Mutating a minibinder against a DUF4505 protein

The starting design is a helical minibinder of 63 residues, modelled with its first and third helices against a DUF4505 domain-containing protein from Rhabditida. All structures and binding changes described here are computed, not measured.

Target sequence, which may be one domain of the protein: MRENDFILREYFYYISHEGMLFLDDSRAKNFTSAYKDIDFLNFFYKQLRYNTTDRYADSFPYLSRCGIERNYLRCDDRPIVFTDIQGDGTLLRIGQSTRTFPFEPTSLSMLSNGRLYHNSPFGDYALIMSKTADKLFPLFTFDKQGYPVKFRWKGEEYVLTNEIRKTVEPE

Starting binder: RLSYTQLWFLLVDFAKARGIELKDQTKSQLKSFSIEIVVEQGDTEMTDDMINEVVDIVYEAKQ

Backbone model:
């Protein structure tokens, strides 16, 4: 019996910029090796929280509880990645789960890395997966520096707040 | 030695192989399946309390 099995059962996970969940030490990180079971994914995201333990927090800022087990999580970018737009343009799909979050067009913000972000149910802000972001880019009006400032959606025009950019990349 | 996640996915596979739906099973049925899986995998570290905990988690997740 390993020492962790006395009190702590600890496992390590990774979320990619495509919102796919893997064991952290998985050799291949592609669709085949990703966790796909809907009920498990919904549970994993439901139990997701900041890693406030005194263990592994410098490398694994988040964790998901599964009973007595601690499932530590690190990410390529954000723990919440919106992978699809659903509900006739009103809902953002969380990872490969069936959980959703309301689409709030004014919260759309691009950072200097060229990636698109949105308000999040967890973790301050969420990543819009690049494939999904590509569908939205024709609907933006950009400033001279190449940052979006307005967004056309379902017959309306939204002025973007850029609160995420102001917070994450202050001038 | 099985994690809760590994037992969960073995339960999913167990159900698929037998053409049953996990959401339709009672906790007692899920426990019976879990014990069979634990024995089949040769796991010696999973206690009865741990099996009960996995069963509770899986049952609630499928409601």

On the binder's first helix, Y4, T5, W8 and F9 cover a surface that includes the target's aromatic Y35, F40 and F43 and its stretch from C66 to E69. Just ahead of that helix, binder L2 and S3 meet the target strand bearing R9 and Y11. The binder's third helix contributes M50, E53, I57 and K62. Each candidate is made from, and compared with, the best design so far, called the reference.

Problem: Binder I57, in the third helix, rests against target F43 and C66. What does I57K do?

Solution: It is predicted to be strongly deleterious, so the starting design remains the reference. The binder adopts a different pose, with K57 against target F137, P138 and F142 and hydrogen bonded to the backbone of P138 and F140. The original hydrophobic site probably cannot accommodate a charge.

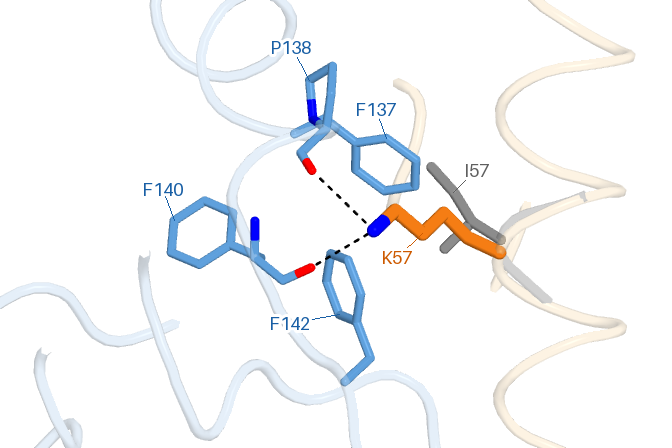
I57K near target F137, P138, F140 and F142, with the old binder laid onto the new pose, the old side chain gray, the new one orange and target residues blue. Dashes in these pictures mark polar contacts in a single prediction; the text goes by what most predictions agree on, which may be fewer bonds.

Problem: Binder Y4 lies along target C66, I68 and E69, and its backbone hydrogen bonds to E69. How does Y4L fare?

Solution: The modelled interaction gets much weaker, and tyrosine stays. The binder can no longer be placed reliably. Leucine offers the same backbone groups, so the likely loss is the broad phenolic side chain that seats this end of the helix.

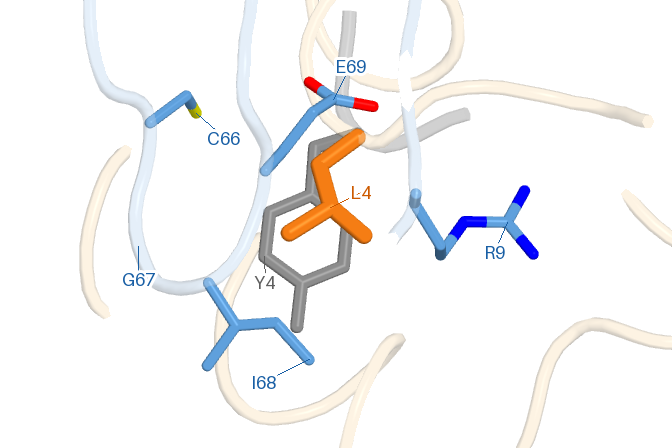
Y4L beside target R9, C66, G67, I68 and E69.

Problem: Binder F9, in the first helix, touches target Y35, D37 and F40. What follows from the larger aromatic of F9W?

Solution: This mutation is predicted to impair binding and is dropped. W9 keeps Y35 but loses D37 and F40, suggesting that the indole is too bulky to settle among them.

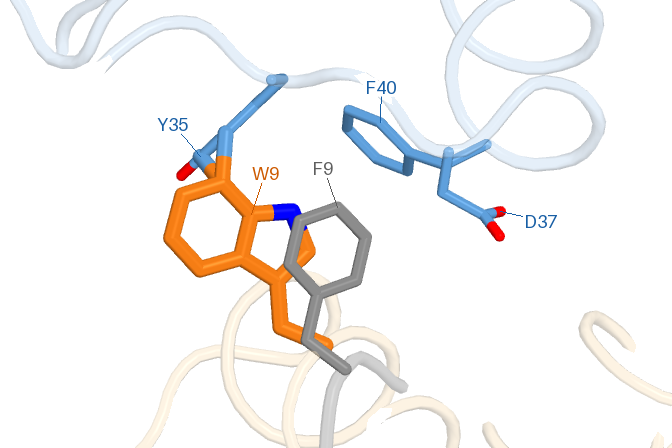
F9W with target Y35, D37 and F40.

Problem: Binder W8 leans on D39, F40 and F43 of a target helix. What is the effect of W8Y?

Solution: It is predicted to destabilize the complex greatly, and the reference stands. No dependable pose emerges to show new contacts. Tyrosine may cover too little of the two phenylalanines, or bring its hydroxyl into a nonpolar spot.

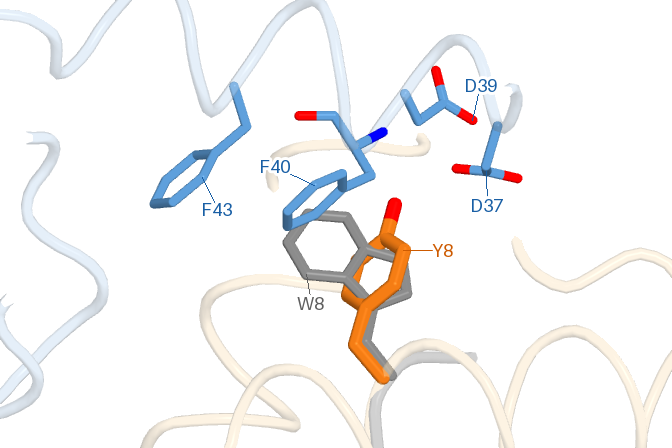
W8Y laid onto the earlier design's pose, with target D37, D39, F40 and F43.

Problem: Binder L2 hydrogen bonds through its backbone to target R9, while binder M50 touches R9 and binder E53 touches target G67. How do L2V, M50V and E53F act together?

Solution: The combination is predicted to be highly deleterious and is set aside. Its placement on the target is uncertain. Valine has less reach than methionine and phenylalanine adds bulk, but none of these mutations can be singled out.

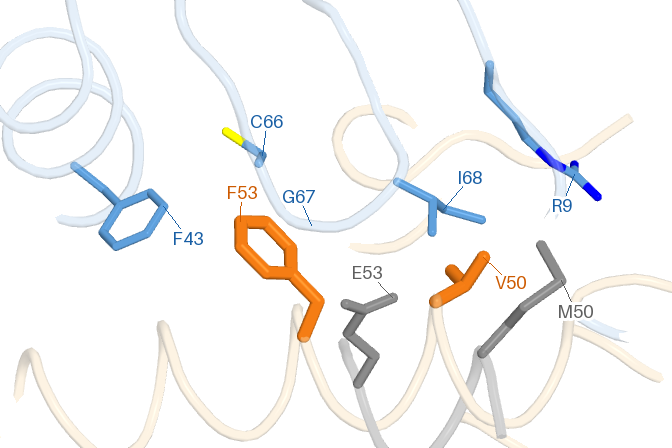
E53F and M50V with target R9, F43, C66, G67 and I68.

Problem: Y4E puts an acid where the binder's ring meets target C66, I68 and E69. What happens?

Solution: Predicted binding is severely impaired, so Y4 is kept. The candidate has no trustworthy pose. As with leucine, the ring is gone, and the new charge may also repel target E69.

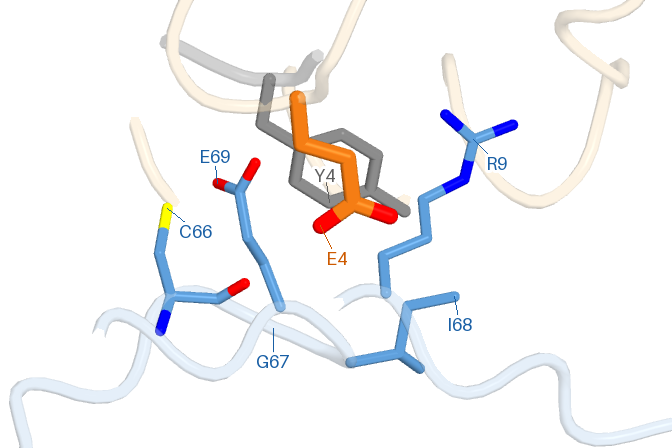
Y4E beside target R9, C66, G67, I68 and E69.

Problem: Binder F9 sits among target Y35, D37 and F40. What does the short, charged side chain of F9D bring?

Solution: A far weaker modelled interaction results, leaving the reference unchanged. D9 makes no lasting contact with the target. It probably lacks the reach and nonpolar surface to engage the rings, and target D37 carries a like charge.

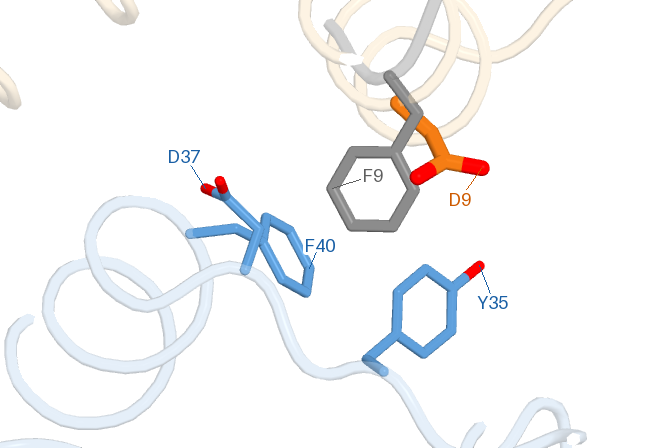
F9D with target Y35, D37 and F40.

Problem: Y4F removes the hydroxyl from the binder ring on target C66, I68 and E69. With it come S28E, at a second-helix position without steady target contact, and E53D, beside target G67. How does this candidate compare?

Solution: It is predicted to be strongly destabilizing and is not kept. No reliable pose is available to explain why. The hydroxyl could matter, but these simultaneous mutations cannot establish that.

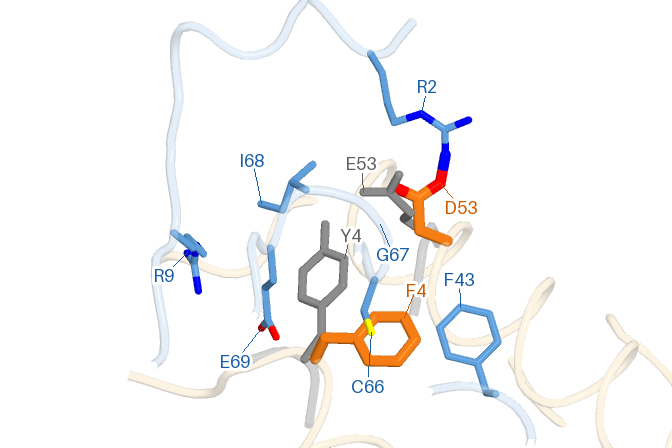
Y4F and E53D with target R2, R9, F43 and C66 through E69.

Problem: Binder T5, in the first helix, hydrogen bonds to target Y13 and contacts Y35 and F40. What does T5V, a methyl in place of the hydroxyl, do?

Solution: It is predicted to improve binding greatly, and this candidate becomes the reference. V5 gives up the hydrogen bond but retains Y35 and F40, while binder M50 gains contact with target I68. A nonpolar group of similar shape apparently suits these aromatic surroundings better. A hydrogen bond does not always repay the cost of taking a hydroxyl out of water.

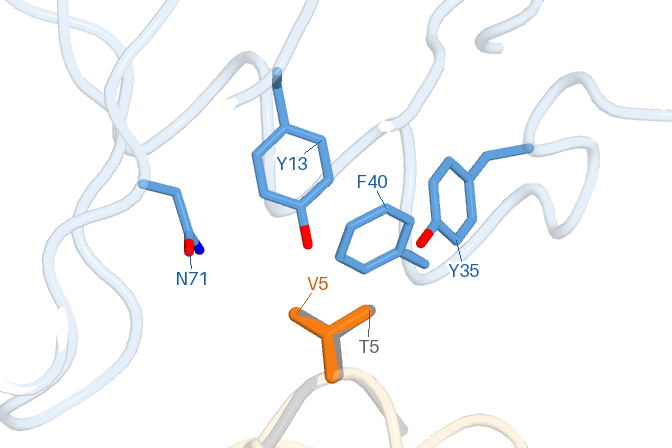
T5V with target Y13, Y35, F40 and N71.

Problem: With V5 in place, binder F9 still meets target Y35, D37 and F40. How does F9M fare?

Solution: The modelled interaction gets stronger, and M9 joins V5 in the reference. Methionine touches the same residues, so the contacts alone do not explain the gain. Its flexible, nonpolar chain may fit more closely than either aromatic while supplying the surface that aspartate lacks.

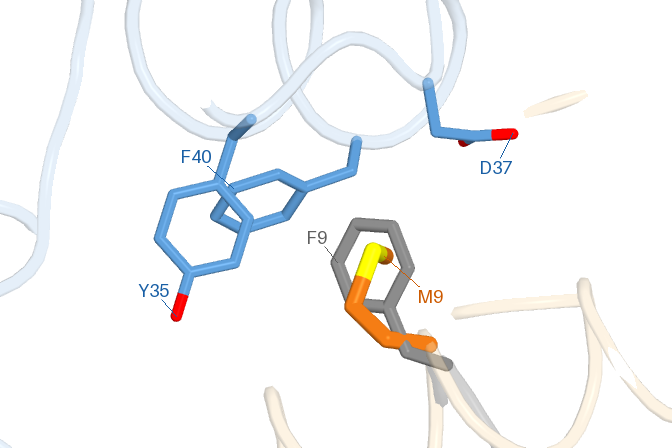
F9M with target Y35, D37 and F40.

Problem: Binder R1 grazes target R9, and binder V38, in the second helix, has no steady target contact. Binder K62, salt bridged to target D39 at the start, only brushes it in the current reference. What comes of R1E, V38L and K62V?

Solution: Together they are predicted to stabilize the complex, and all are carried forward. E1 lightly touches target R9 and Y11, L38 stays off the interface, and V62 rests on D39. Binder E53 also gains a hydrogen bond to the backbone of target I68. Less repulsion near R9 or closer packing at D39 could contribute, but the credit belongs to the set.

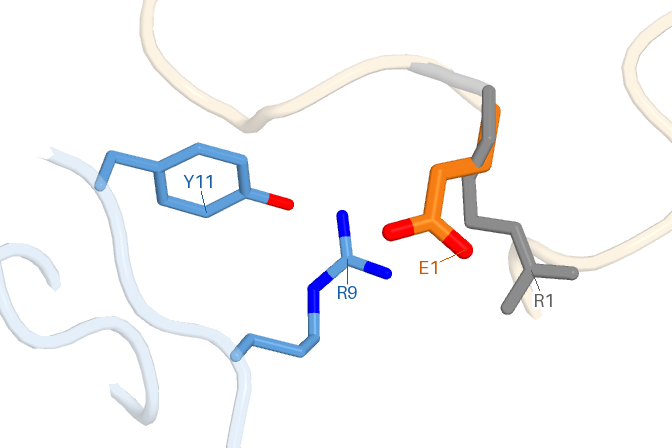
R1E with target R9 and Y11.

Problem: Binder E45, in a loop, makes glancing contact with target R9. Does E45D change anything?

Solution: It is predicted to be neutral, and the reference keeps E45. D45 has no persistent target contact, which suggests that the touch on R9 is worth little.

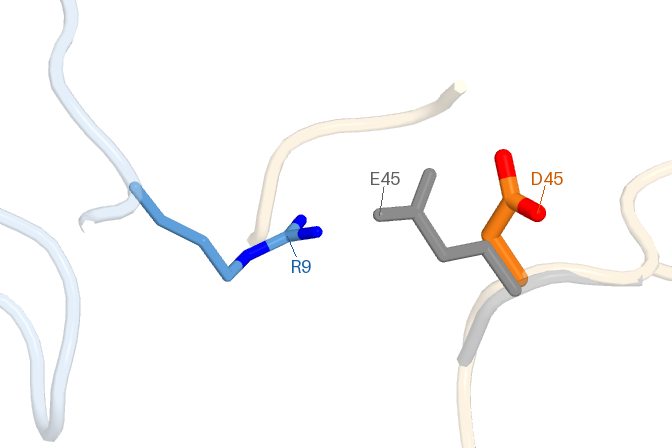
E45D with target R9.

Problem: In the binder's first helix, Y4 covers target C66, I68 and E69, W8 covers D39, F40 and F43, and V12 skims D37. What do Y4E, W8R and V12N do?

Solution: They are predicted to impair binding severely and are discarded. The binder's position becomes uncertain. Y4E is already very deleterious alone in the earlier prediction, and a charge replacing the indole plausibly adds to the harm.

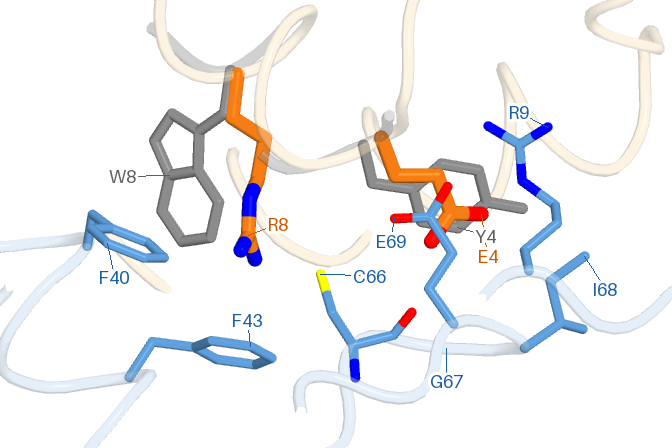
Y4E and W8R laid onto the earlier design's pose, with target R9, F40, F43 and C66 through E69.

Problem: Binder L2, in the opening loop, has a backbone hydrogen bond to target R9. What is the effect of L2A?

Solution: Predicted binding is about the same, and L2 stays. A2 preserves the bond, and binder V12 now rests against target D37. Because the bond comes from the main chain, the leucine side chain is probably dispensable for it.

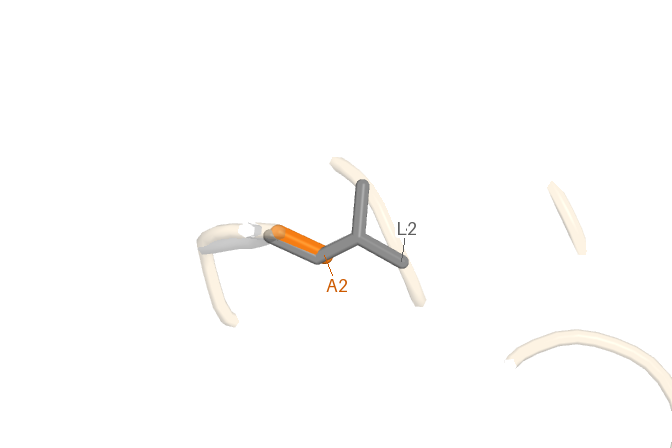
L2A, with no target residue near enough to be drawn.

Problem: Y4R and W8V replace the binder rings lying on target C66, I68 and E69 and on D39, F40 and F43. A61E alters a third-helix residue just reaching target D39. How does the combination fare?

Solution: The modelled interaction becomes far weaker, and the reference holds. The binder shifts to another pose, where R4 forms a salt bridge and hydrogen bonds with target D134 and touches F137. V8 meets target F142 and G146, and E61 grazes F142 and K144. Losing both rings probably undoes the original fit, and new contacts elsewhere need not compensate.

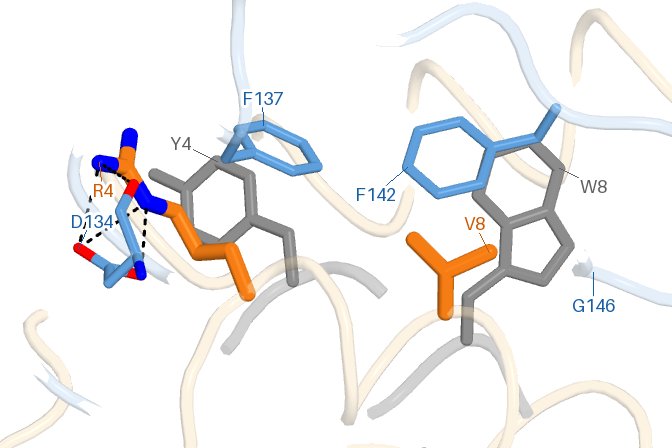
Y4R and W8V with target D134, F137, F142 and G146, the old binder laid onto the new pose.

Problem: Binder E1 lies at the fringe of target R9 and Y11. What does the charge reversal E1K do?

Solution: The prediction is neutral, so E1 is retained. K1 has no steady target contact. Charge here seems unimportant, hinting that the earlier gain with R1E owes more to V38L, K62V or both.

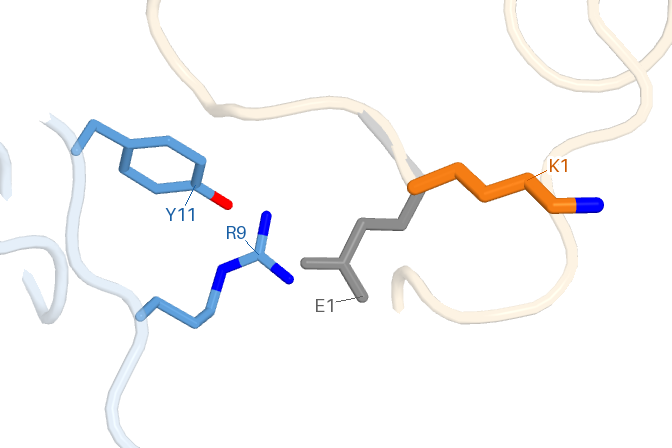
E1K with target R9 and Y11.

Problem: Binder E53 touches target G67 and hydrogen bonds to the backbone of I68. What happens when E53D shortens it?

Solution: The modelled interaction is essentially unchanged, and E53 stays. D53 only brushes I68, so the hydrogen bond appears to add little. This also points toward Y4F or S28E as the trouble in the earlier combination, although the reference differs between the two comparisons.

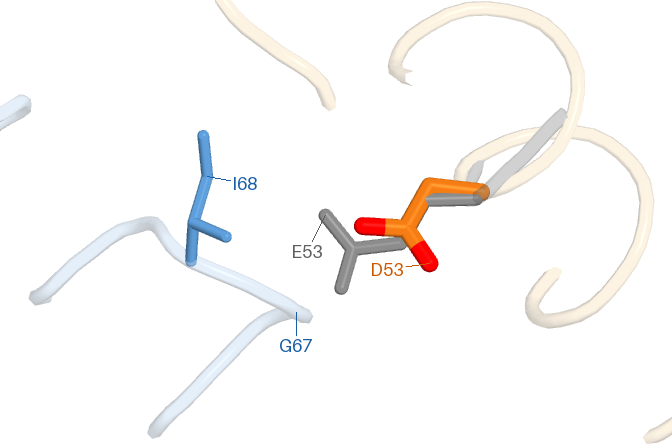
E53D with target G67 and I68.

Problem: Binder L2 bonds through its backbone to target R9, binder E45 grazes R9, and binder E53 engages target G67 and I68. What follows from L2R, E45Q and E53K?

Solution: The set is predicted to be deleterious and is not adopted. Binder R2 keeps the backbone bond, but Q45 and K53 have no steady hold on the target. Binder V12 gains contact with target D37, while W8 loses D39. Since milder mutations at these positions are predicted to be neutral, the shift toward positive charge near target R9 may be responsible, though no single mutation is isolated.

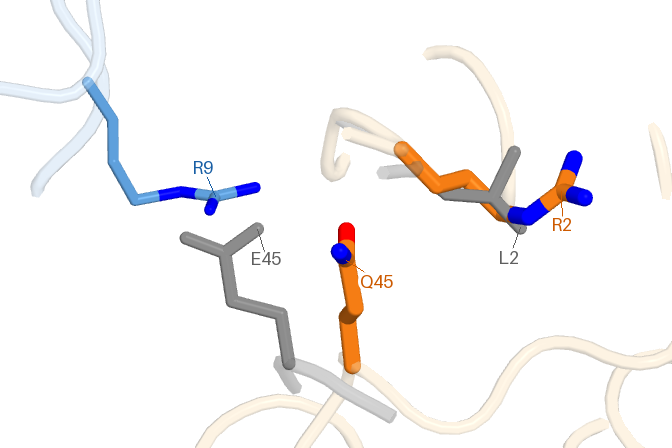
L2R and E45Q with target R9.

The best design overall carries R1E, T5V, F9M, V38L and K62V. It is predicted to bind far better than the start, and its interface is modelled with confidence.

Final binder: ELSYVQLWMLLVDFAKARGIELKDQTKSQLKSFSIEILVEQGDTEMTDDMINEVVDIVYEAVQ

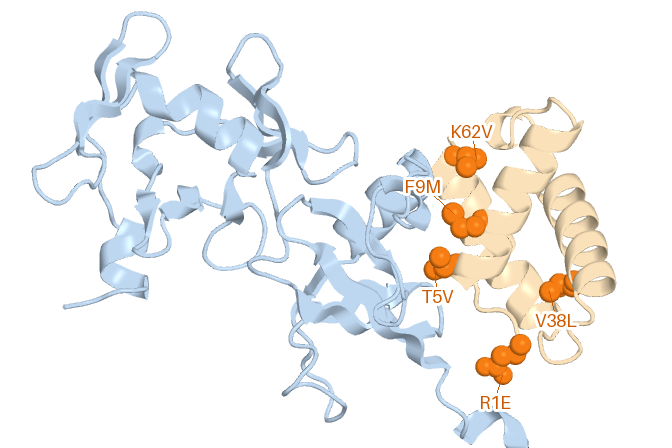
The whole final complex, with the target pale blue, the binder pale orange and side chains that differ from the start as orange spheres.

The predictions favor a largely nonpolar face on the binder's first helix. They prefer tyrosine at position 4 against target C66, I68 and E69, and tryptophan at 8 over target D39, F40 and F43. Beside target Y35 and F40, they favor a small hydrophobic valine at 5 and a flexible methionine at 9. In the third helix, a hydrophobic I57 suits target F43 and C66. Binder M50 and V62 extend the contact surface, though neither is tested alone, and position 2 supplies a backbone bond to target R9.

Binder positions 1, 2, 45 and 53 tolerate the single mutations tried. What the predictions disfavor is charge at 4, 9 or 57, leucine at 4, tyrosine at 8, tryptophan at 9, and a combined shift toward positive charge at 2, 45 and 53.